Mutating a nanobody against an archaeal lipoate–protein ligase

The target is a lipoate–protein ligase, or possibly one domain of it, from a Candidatus Bathyarchaeota archaeon. The site covers a helical face and the neighbouring strands and loops.

Target sequence: MERSADYKASGGKLVRIRLTEEAGHIRSVRITGDFFLIPEESVGKLEKMLEDTPLREQEIRLLVNRFYSATQAQGAGVTPDDFVKALLATREV

Starting binder, a 114-residue nanobody (VHH): QVQLVETGGGLVQPGGSLRLSCTASGFTVGTNKMTWYRQAPGKQRELVAVILKNEPGGNYTDSVRGRFTISRDNTKNMVYLQMNSLKPEDTAVYYCNVPSYDSWGQGTQVTVSS

A model of the two together, with the target as the first chain:
């Protein structure tokens, strides 16, 4: 099943999620938008970390927060909570 | 057929240690994300630790960070949870999980009591 969301982050930036979900788990995910992360390639790391993750807040929040601490990612116009909320927004019809 | 079997639970005093083992069959632990959950009586199942495929290090919830270590042994197809500095609030049934198959073990009881 394919799911998507366009989420307006608290800083006004767009976070766009396109994912495939099977039996309540993320199989693949693409995170795009007009936010700015440093290092630039760090978004791909988050995408890989989310593979085979239940589409649930507890699991998603753990991995998003770990992504920031492990990569020392810094975002302009986007926070860790914005990514969590964007991912969870894909559950809405 | 995918199966997971947890062992190593028991009764331990506060401050003590236990090592849980999860024996996997029907898939390879080294190429899969592996997860430990726990559930205390009357509470919802909560996430404890995750080890990502192809990574040696684990990821932990705040309640266990610094005390618990998740690891795997690919030659034995096993996942471990080393639990140190145990507290009464760690009392629960601990479950091993492979998210890609949405498969769970039967759980092993850990009781931390003086």
């Amino acid at each position: 099943m394919e799911r998507s969301a366009d989420y307006k982050a608290s800083g006004g930036k767009l976070v766009r999620i396109r994912l495939t979900e099977e039996a309540g788990h993320i199989r693949s995910v693409r995170i795009t938008g007009d936010f700015f992360l440093i290092p630039e390639e760090s978004v791909g790391k988050l995408e890989k970390m989310l593979e085979d993750t239940p589409l649930r807040e507890q699991e998603i929040r753990l991995l998003v927060n770990r992504f920031y601490s492990a990569t020392q990612a810094q975002g302009a116009g986007v926070t860790p909570d914005d990514f969590v909320k964007a991912l969870l927004a894909t559950r809405e019809v | 057929q995918v199966q997971l079997v947890e062992t190593g639970g028991g009764l331990v005093q506060p401050g003590g240690s236990l090592r849980l083992s999860c024996t996997a069959s029907g898939f390879t632990v080294g190429t899969n994300k592996m997860t430990w959950y726990r559930q205390a009586p009357g509470k919802q199942r909560e996430l404890v630790a995750v080890i990502l495929k192809n990574e040696p290090g684990g990821n932990y919830t705040d309640s266990v960070r610094g005390r618990f270590t998740i690891s795997r042994d690919n030659t034995k197809n096993m996942v471990y949870l080393q639990m140190n500095s145990l507290k009464p609030e760690d009392t629960a049934v601990y479950y091993c999980n492979v998210p890609s198959y949405d498969s769970w073990g039967q759980g092993t009881q850990v009781t931390v009591s003086s």

Numbering is sequential along each chain, not by an antibody scheme. All structures and binding outcomes here are computed, not measured.

The target's helices present hydrophobic M49, L62 and L63 among charged K45, E59 and R66, while H25, R27, E51, D52 and T53 lie on the strands and a loop. Each mutant is compared with the parent sequence, meaning the best design so far.

1. The D102K variant, in CDR3, is predicted to be a strongly affinity-reducing change. Binder D102 rests against target H25, whereas the lysine mutant cannot be placed reliably on the target. A positive charge may be unwelcome near target H25 and R27, but there are no dependable new contacts to confirm this.

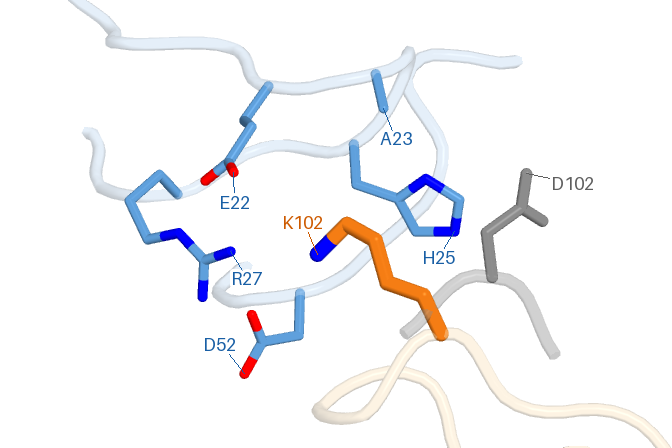
D102K, with the old side chain in gray, the new one in orange, and target E22, A23, H25, R27 and D52 in blue. Each close-up shows one of several predicted models, with close polar atoms joined by dashes; the discussion ignores those that don't recur across predictions.

2. Upon D102S, the complex is predicted to form less readily. Serine only grazes target A23 and H25. Binder S100 gains a hydrogen bond to target D52, but binder E55 loses its salt bridge to target K45. Since a neutral replacement also costs something, the aspartate itself probably contributes, and it stays.

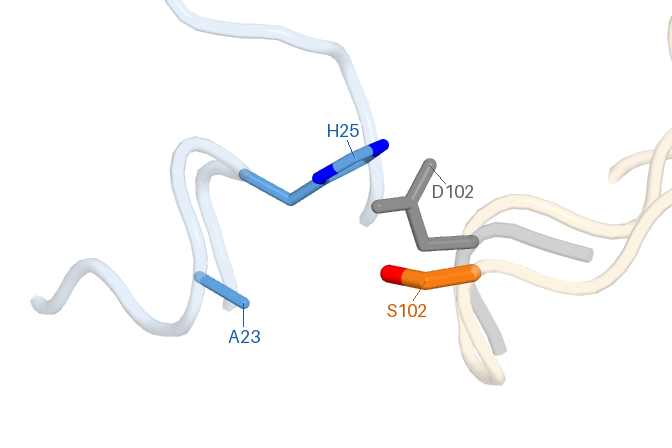
D102S beside target A23 and H25.

3. The N59R substitution, in CDR2, sharply reduces predicted affinity. The asparagine lies against target R66 and hydrogen-bonds to it, while the mutant has no trustworthy bound arrangement. A long cationic side chain next to R66 plausibly brings both repulsion and crowding.

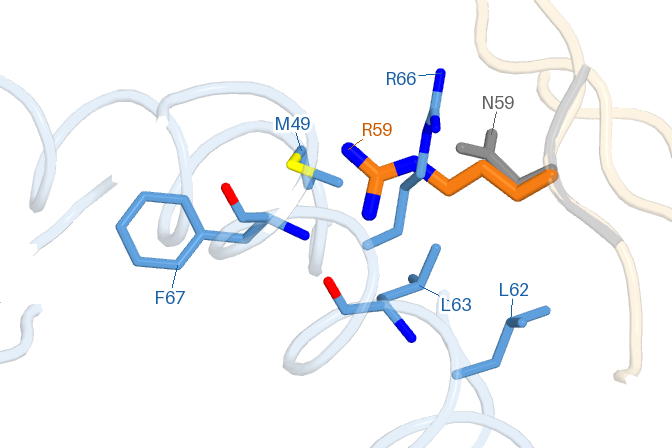
N59R laid onto the parent's pose, with target M49, L62, L63, R66 and F67.

4. With K53S, in CDR2, the binder is expected to bind much less tightly. The lysine forms a salt bridge with target E51, which a short, neutral serine cannot make. That loss may contribute, but the mutant's placement is too uncertain to establish the cause.

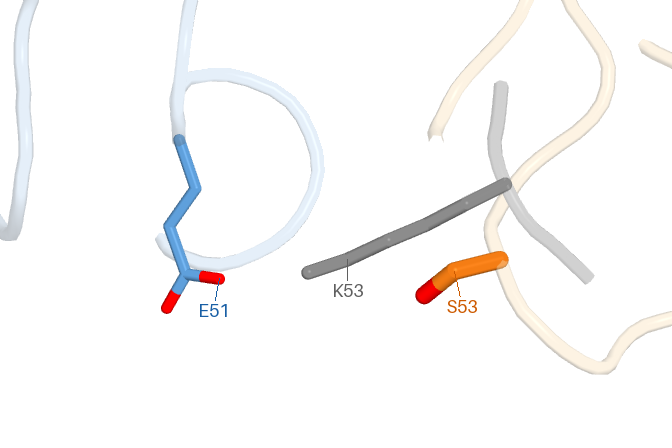
K53S with target E51.

5. Predicted affinity after G58E, in CDR2, stands above that of the parent sequence. Glycine and glutamate alike only brush target R66, and the contact changes lie elsewhere. Binder L52 now meets target L63, and binder P56 settles against target M49 and R66, while the salt bridges from binder K53 and E55 to target E51 and K45 disappear. Replacing a flexible glycine may favor a loop shape that fits the helical face better. G58E is carried forward.

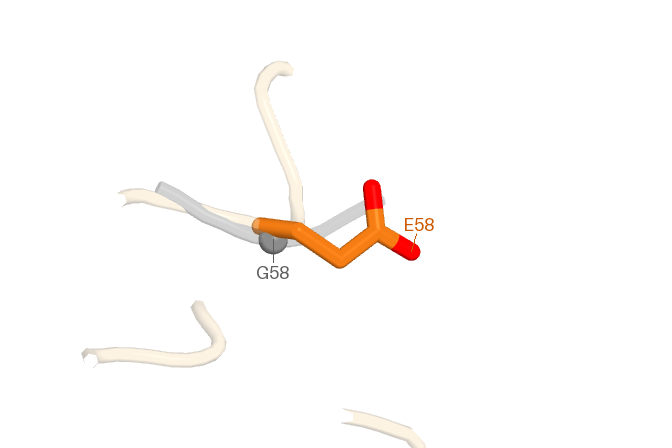
G58E, with no target residue near enough to draw.

6. When introduced into this binder, P56L severely impairs modelled binding. The CDR2 proline sits against target M49, R66 and A70, whereas leucine lies against K45 instead. Binder N59 trades its hydrogen bond to target R66 for one to the L62 backbone. Regaining the salt bridge from binder K53 to target E51 does not compensate. The compact, rigid ring seems to seat the loop.

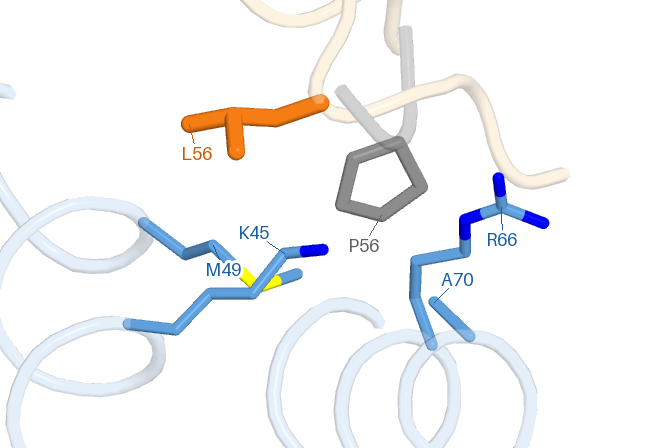
P56L among target K45, M49, R66 and A70.

7. The N59V+Y101K variant is predicted to be an affinity-enhancing change. In CDR2, valine gives up the hydrogen bond to target R66, keeps contact with L62 and R66, and adds L63, a sensible match for a nonpolar side chain. CDR3 position 101 makes no lasting target contact as either residue. Binder K53 regains target E51 and the binder P56 backbone hydrogen-bonds to target R66, while binder L52 leaves target L63. The contacts point toward N59V, but neither mutation is tested alone. Both are carried forward.

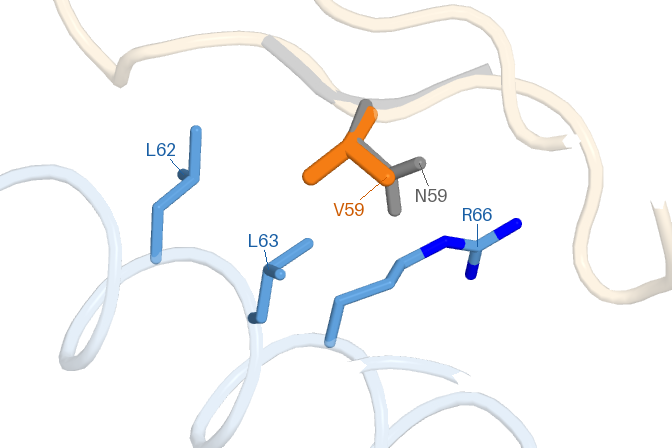
N59V with target L62, L63 and R66.

8. Upon V50I, in CDR2, the complex is predicted to form more readily. Valine has no persistent contact, but isoleucine, larger by a carbon, reaches target L63 and takes over that contact from binder V59. It probably fills the space beside this leucine better. V50I joins the parent sequence.

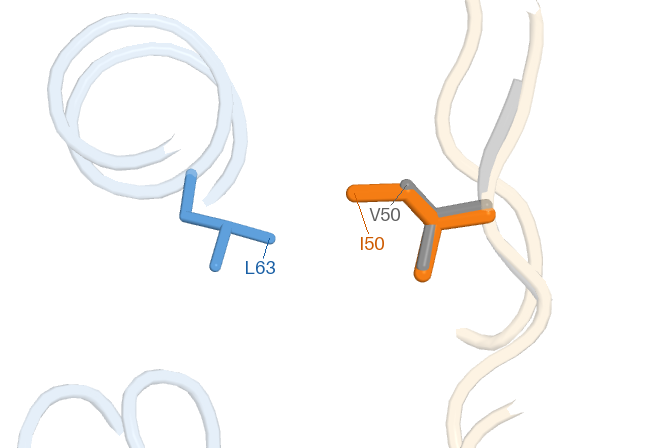
V50I with target L63.

9. The P56D substitution reduces predicted affinity. Aspartate keeps the backbone hydrogen bond to target R66 and forms a salt bridge with K45, but gives up proline's packing against M49, R66 and A70. Binder L47, I50 and L52 also part from target L62, L63 and M49, respectively. The new charge pair appears to be a poor trade for this nonpolar contact.

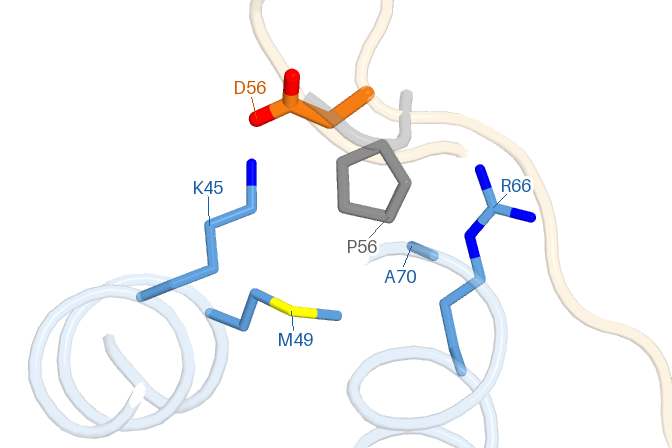
P56D among target K45, M49, R66 and A70.

10. With G30S, in CDR1, the binder is expected to bind about as tightly. Neither residue engages the target consistently, so the added hydroxyl seems to have no partner there. The parent sequence keeps glycine.

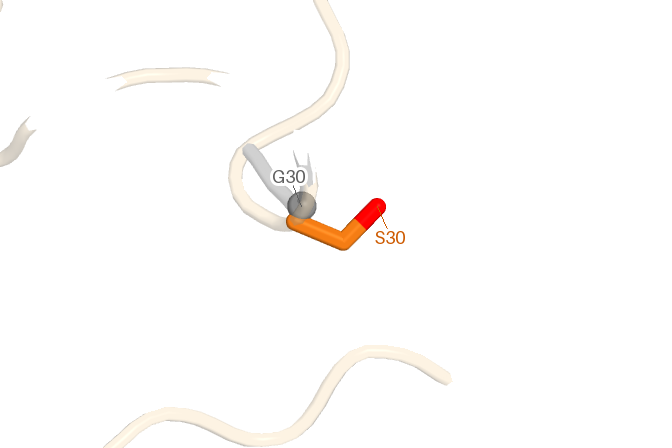
G30S, with no target residue within drawing range.

11. Computed affinity after N32E, also in CDR1, stands roughly level with that of the parent sequence. Asparagine makes no stable contact, and glutamate comes near the like charge of target D52. Any repulsion appears minor, perhaps because water screens it. The mutation is not kept.

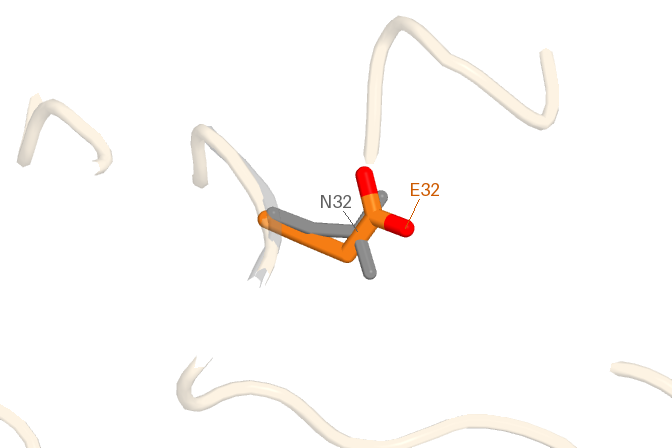
N32E, with no target residue close enough to show.

12. When introduced into CDR2, E55D has essentially no effect on predicted binding. Both acids merely skim target K45. The salt bridge here has already gone from the parent sequence, so shortening the side chain probably has little to disturb. E55 stays.

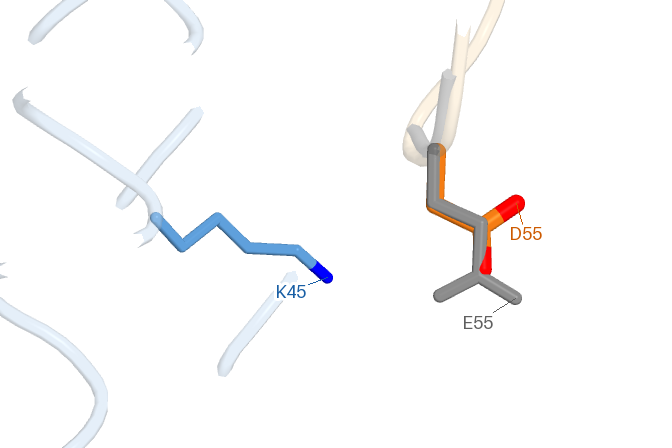
E55D with target K45.

13. The D102K variant of the current parent sequence is predicted to be an affinity-reducing change. Aspartate now only lightly touches target A23 and H25, and lysine lies against A23. These contacts do not explain the loss, though it agrees with the earlier preference for aspartate.

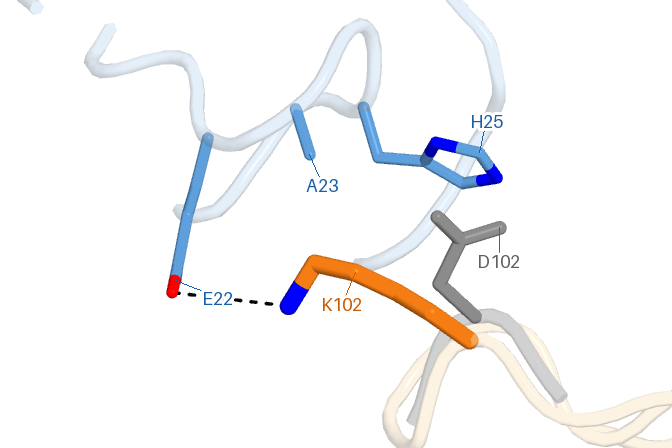
D102K near target E22, A23 and H25.

14. Upon the reversion E58G, the complex is predicted to form less readily. Position 58 keeps its backbone hydrogen bond to target R66, but binder P56 loses its packing against target M49 and R66, along with its own backbone bond to R66. This mirrors mutant 5 and suggests that E58 works indirectly, by holding the loop in shape.

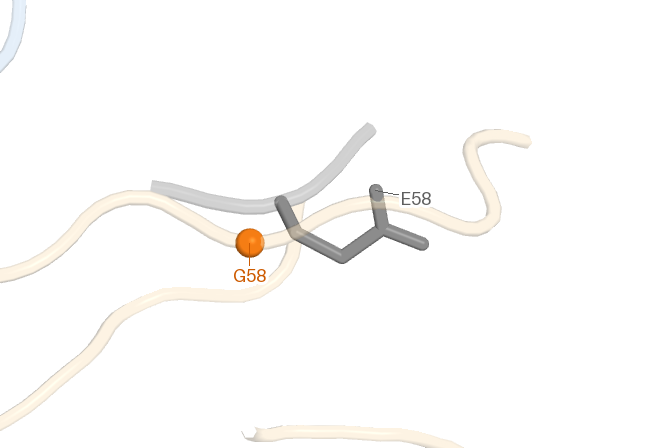
E58G, with no target residue near enough to appear.

15. The V59L substitution greatly reduces predicted affinity. Valine touches target L62 and R66, while leucine retains only R66. Binder L47, I50 and L52 lose their respective contacts with target L62, L63 and M49. The longer side chain may wedge the surfaces apart, which would also fit the arginine result.

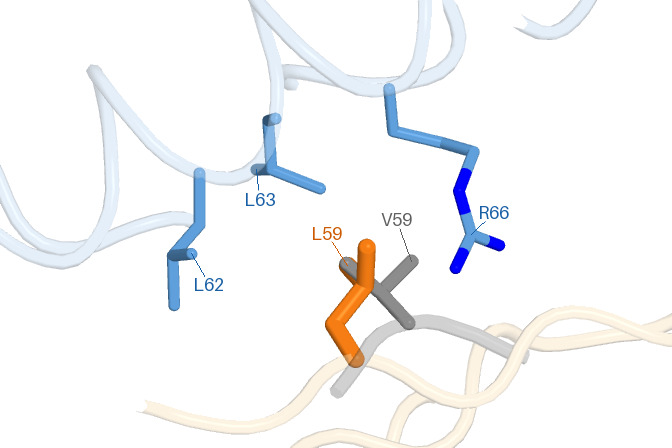
V59L with target L62, L63 and R66.

16. With L52S, in CDR2, the binder is expected to bind far less tightly. Leucine leans on target M49, whereas serine holds no regular contact, and the binder P56 backbone loses its bond to target R66. A small polar group is presumably unable to cover the methionine.

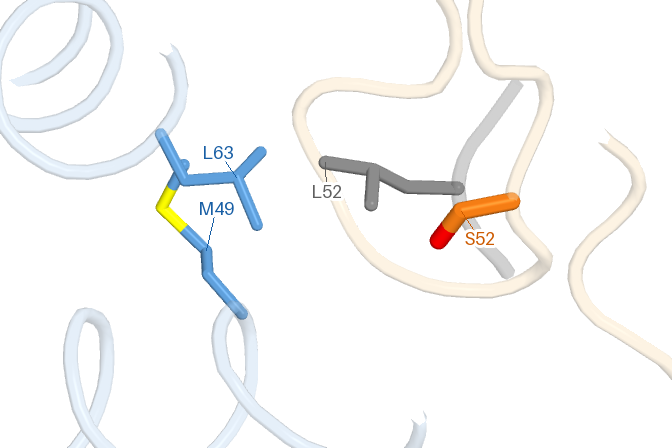
L52S with target M49 and L63.

17. Predicted affinity after I50T stands below that of the parent sequence. Threonine fails to hold isoleucine's contact with target L63. Binder V59 picks up L63 again, but framework L47 comes away from target L62. Like valine, threonine seems too short here, and its hydroxyl is ill suited to a nonpolar patch.

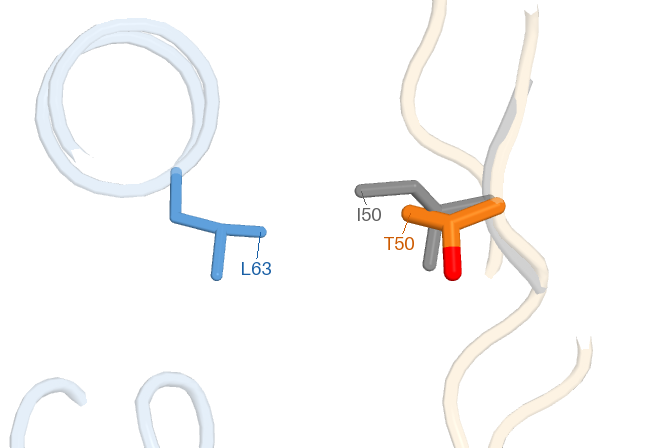
I50T with target L63.

18. When introduced into CDR3, S100H leaves modelled binding about unchanged. Both residues lie against target D52, and histidine adds a hydrogen bond to it. That bond may only replace one to water. The parent sequence keeps serine.

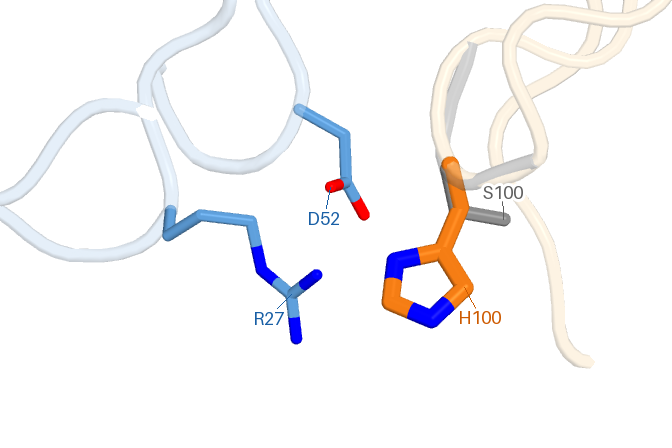
S100H with target R27 and D52.

19. The K33R variant, in CDR1, is predicted to be an affinity-reducing change. Lysine hydrogen-bonds to target T53 and to the backbone of M49 and E51. Arginine keeps T53, touches D52 and forms a salt bridge with E59, but loses the backbone bonds. Binder L47, I50 and S100 also lose contact with target L62, L63 and D52, respectively. Lysine's compact ammonium group probably fits where the broad guanidinium cannot.

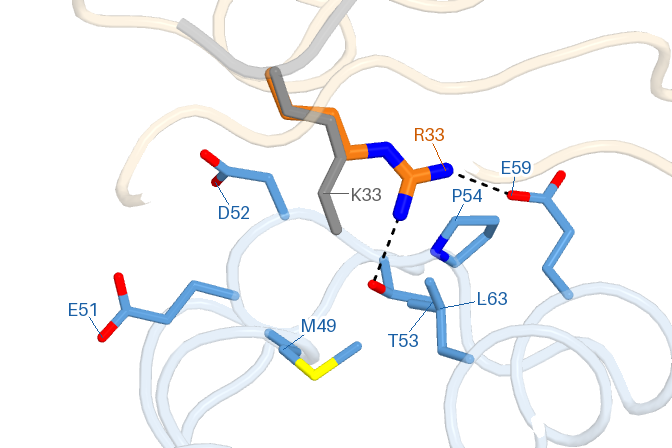
K33R among target M49, E51, D52, T53 and E59.

The best design is mutant 8, which carries V50I+G58E+N59V+Y101K. Its predicted binding is far better than that of the starting nanobody, and its interface is modelled with confidence.

Final sequence: QVQLVETGGGLVQPGGSLRLSCTASGFTVGTNKMTWYRQAPGKQRELVAIILKNEPGEVYTDSVRGRFTISRDNTKNMVYLQMNSLKPEDTAVYYCNVPSKDSWGQGTQVTVSS

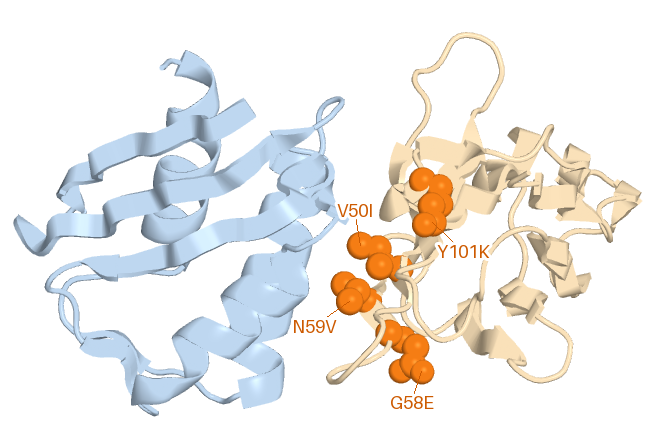
The final complex, with the target in pale blue, the binder in pale orange, and side chains that differ from the start as orange spheres.

The predictions favor a binder that covers the target's helical face with closely sized nonpolar side chains from CDR2: I50 on target L63, L52 on M49, P56 on M49, R66 and A70, and V59 on L62 and R66. Glutamate is preferred to glycine at binder position 58, apparently to support that loop. Around this patch, they favor binder K33 for hydrogen bonds to the target backbone, K53 opposite target E51, and aspartate at 102. Framework Y37 bonds to target R56 and E59, framework L47 contacts E59 and L62, and CDR3 P99 touches D52, though none of these is tested by mutation.

The predictions disfavor small polar residues at binder positions 50, 52 and 53, leucine or arginine at 59, arginine at 33, and the tested replacements of P56 and D102. The mutations tried at 30, 32, 55 and 100 make little difference. A new salt bridge is not worth adding here if it costs the packing against target M49, L62 and L63.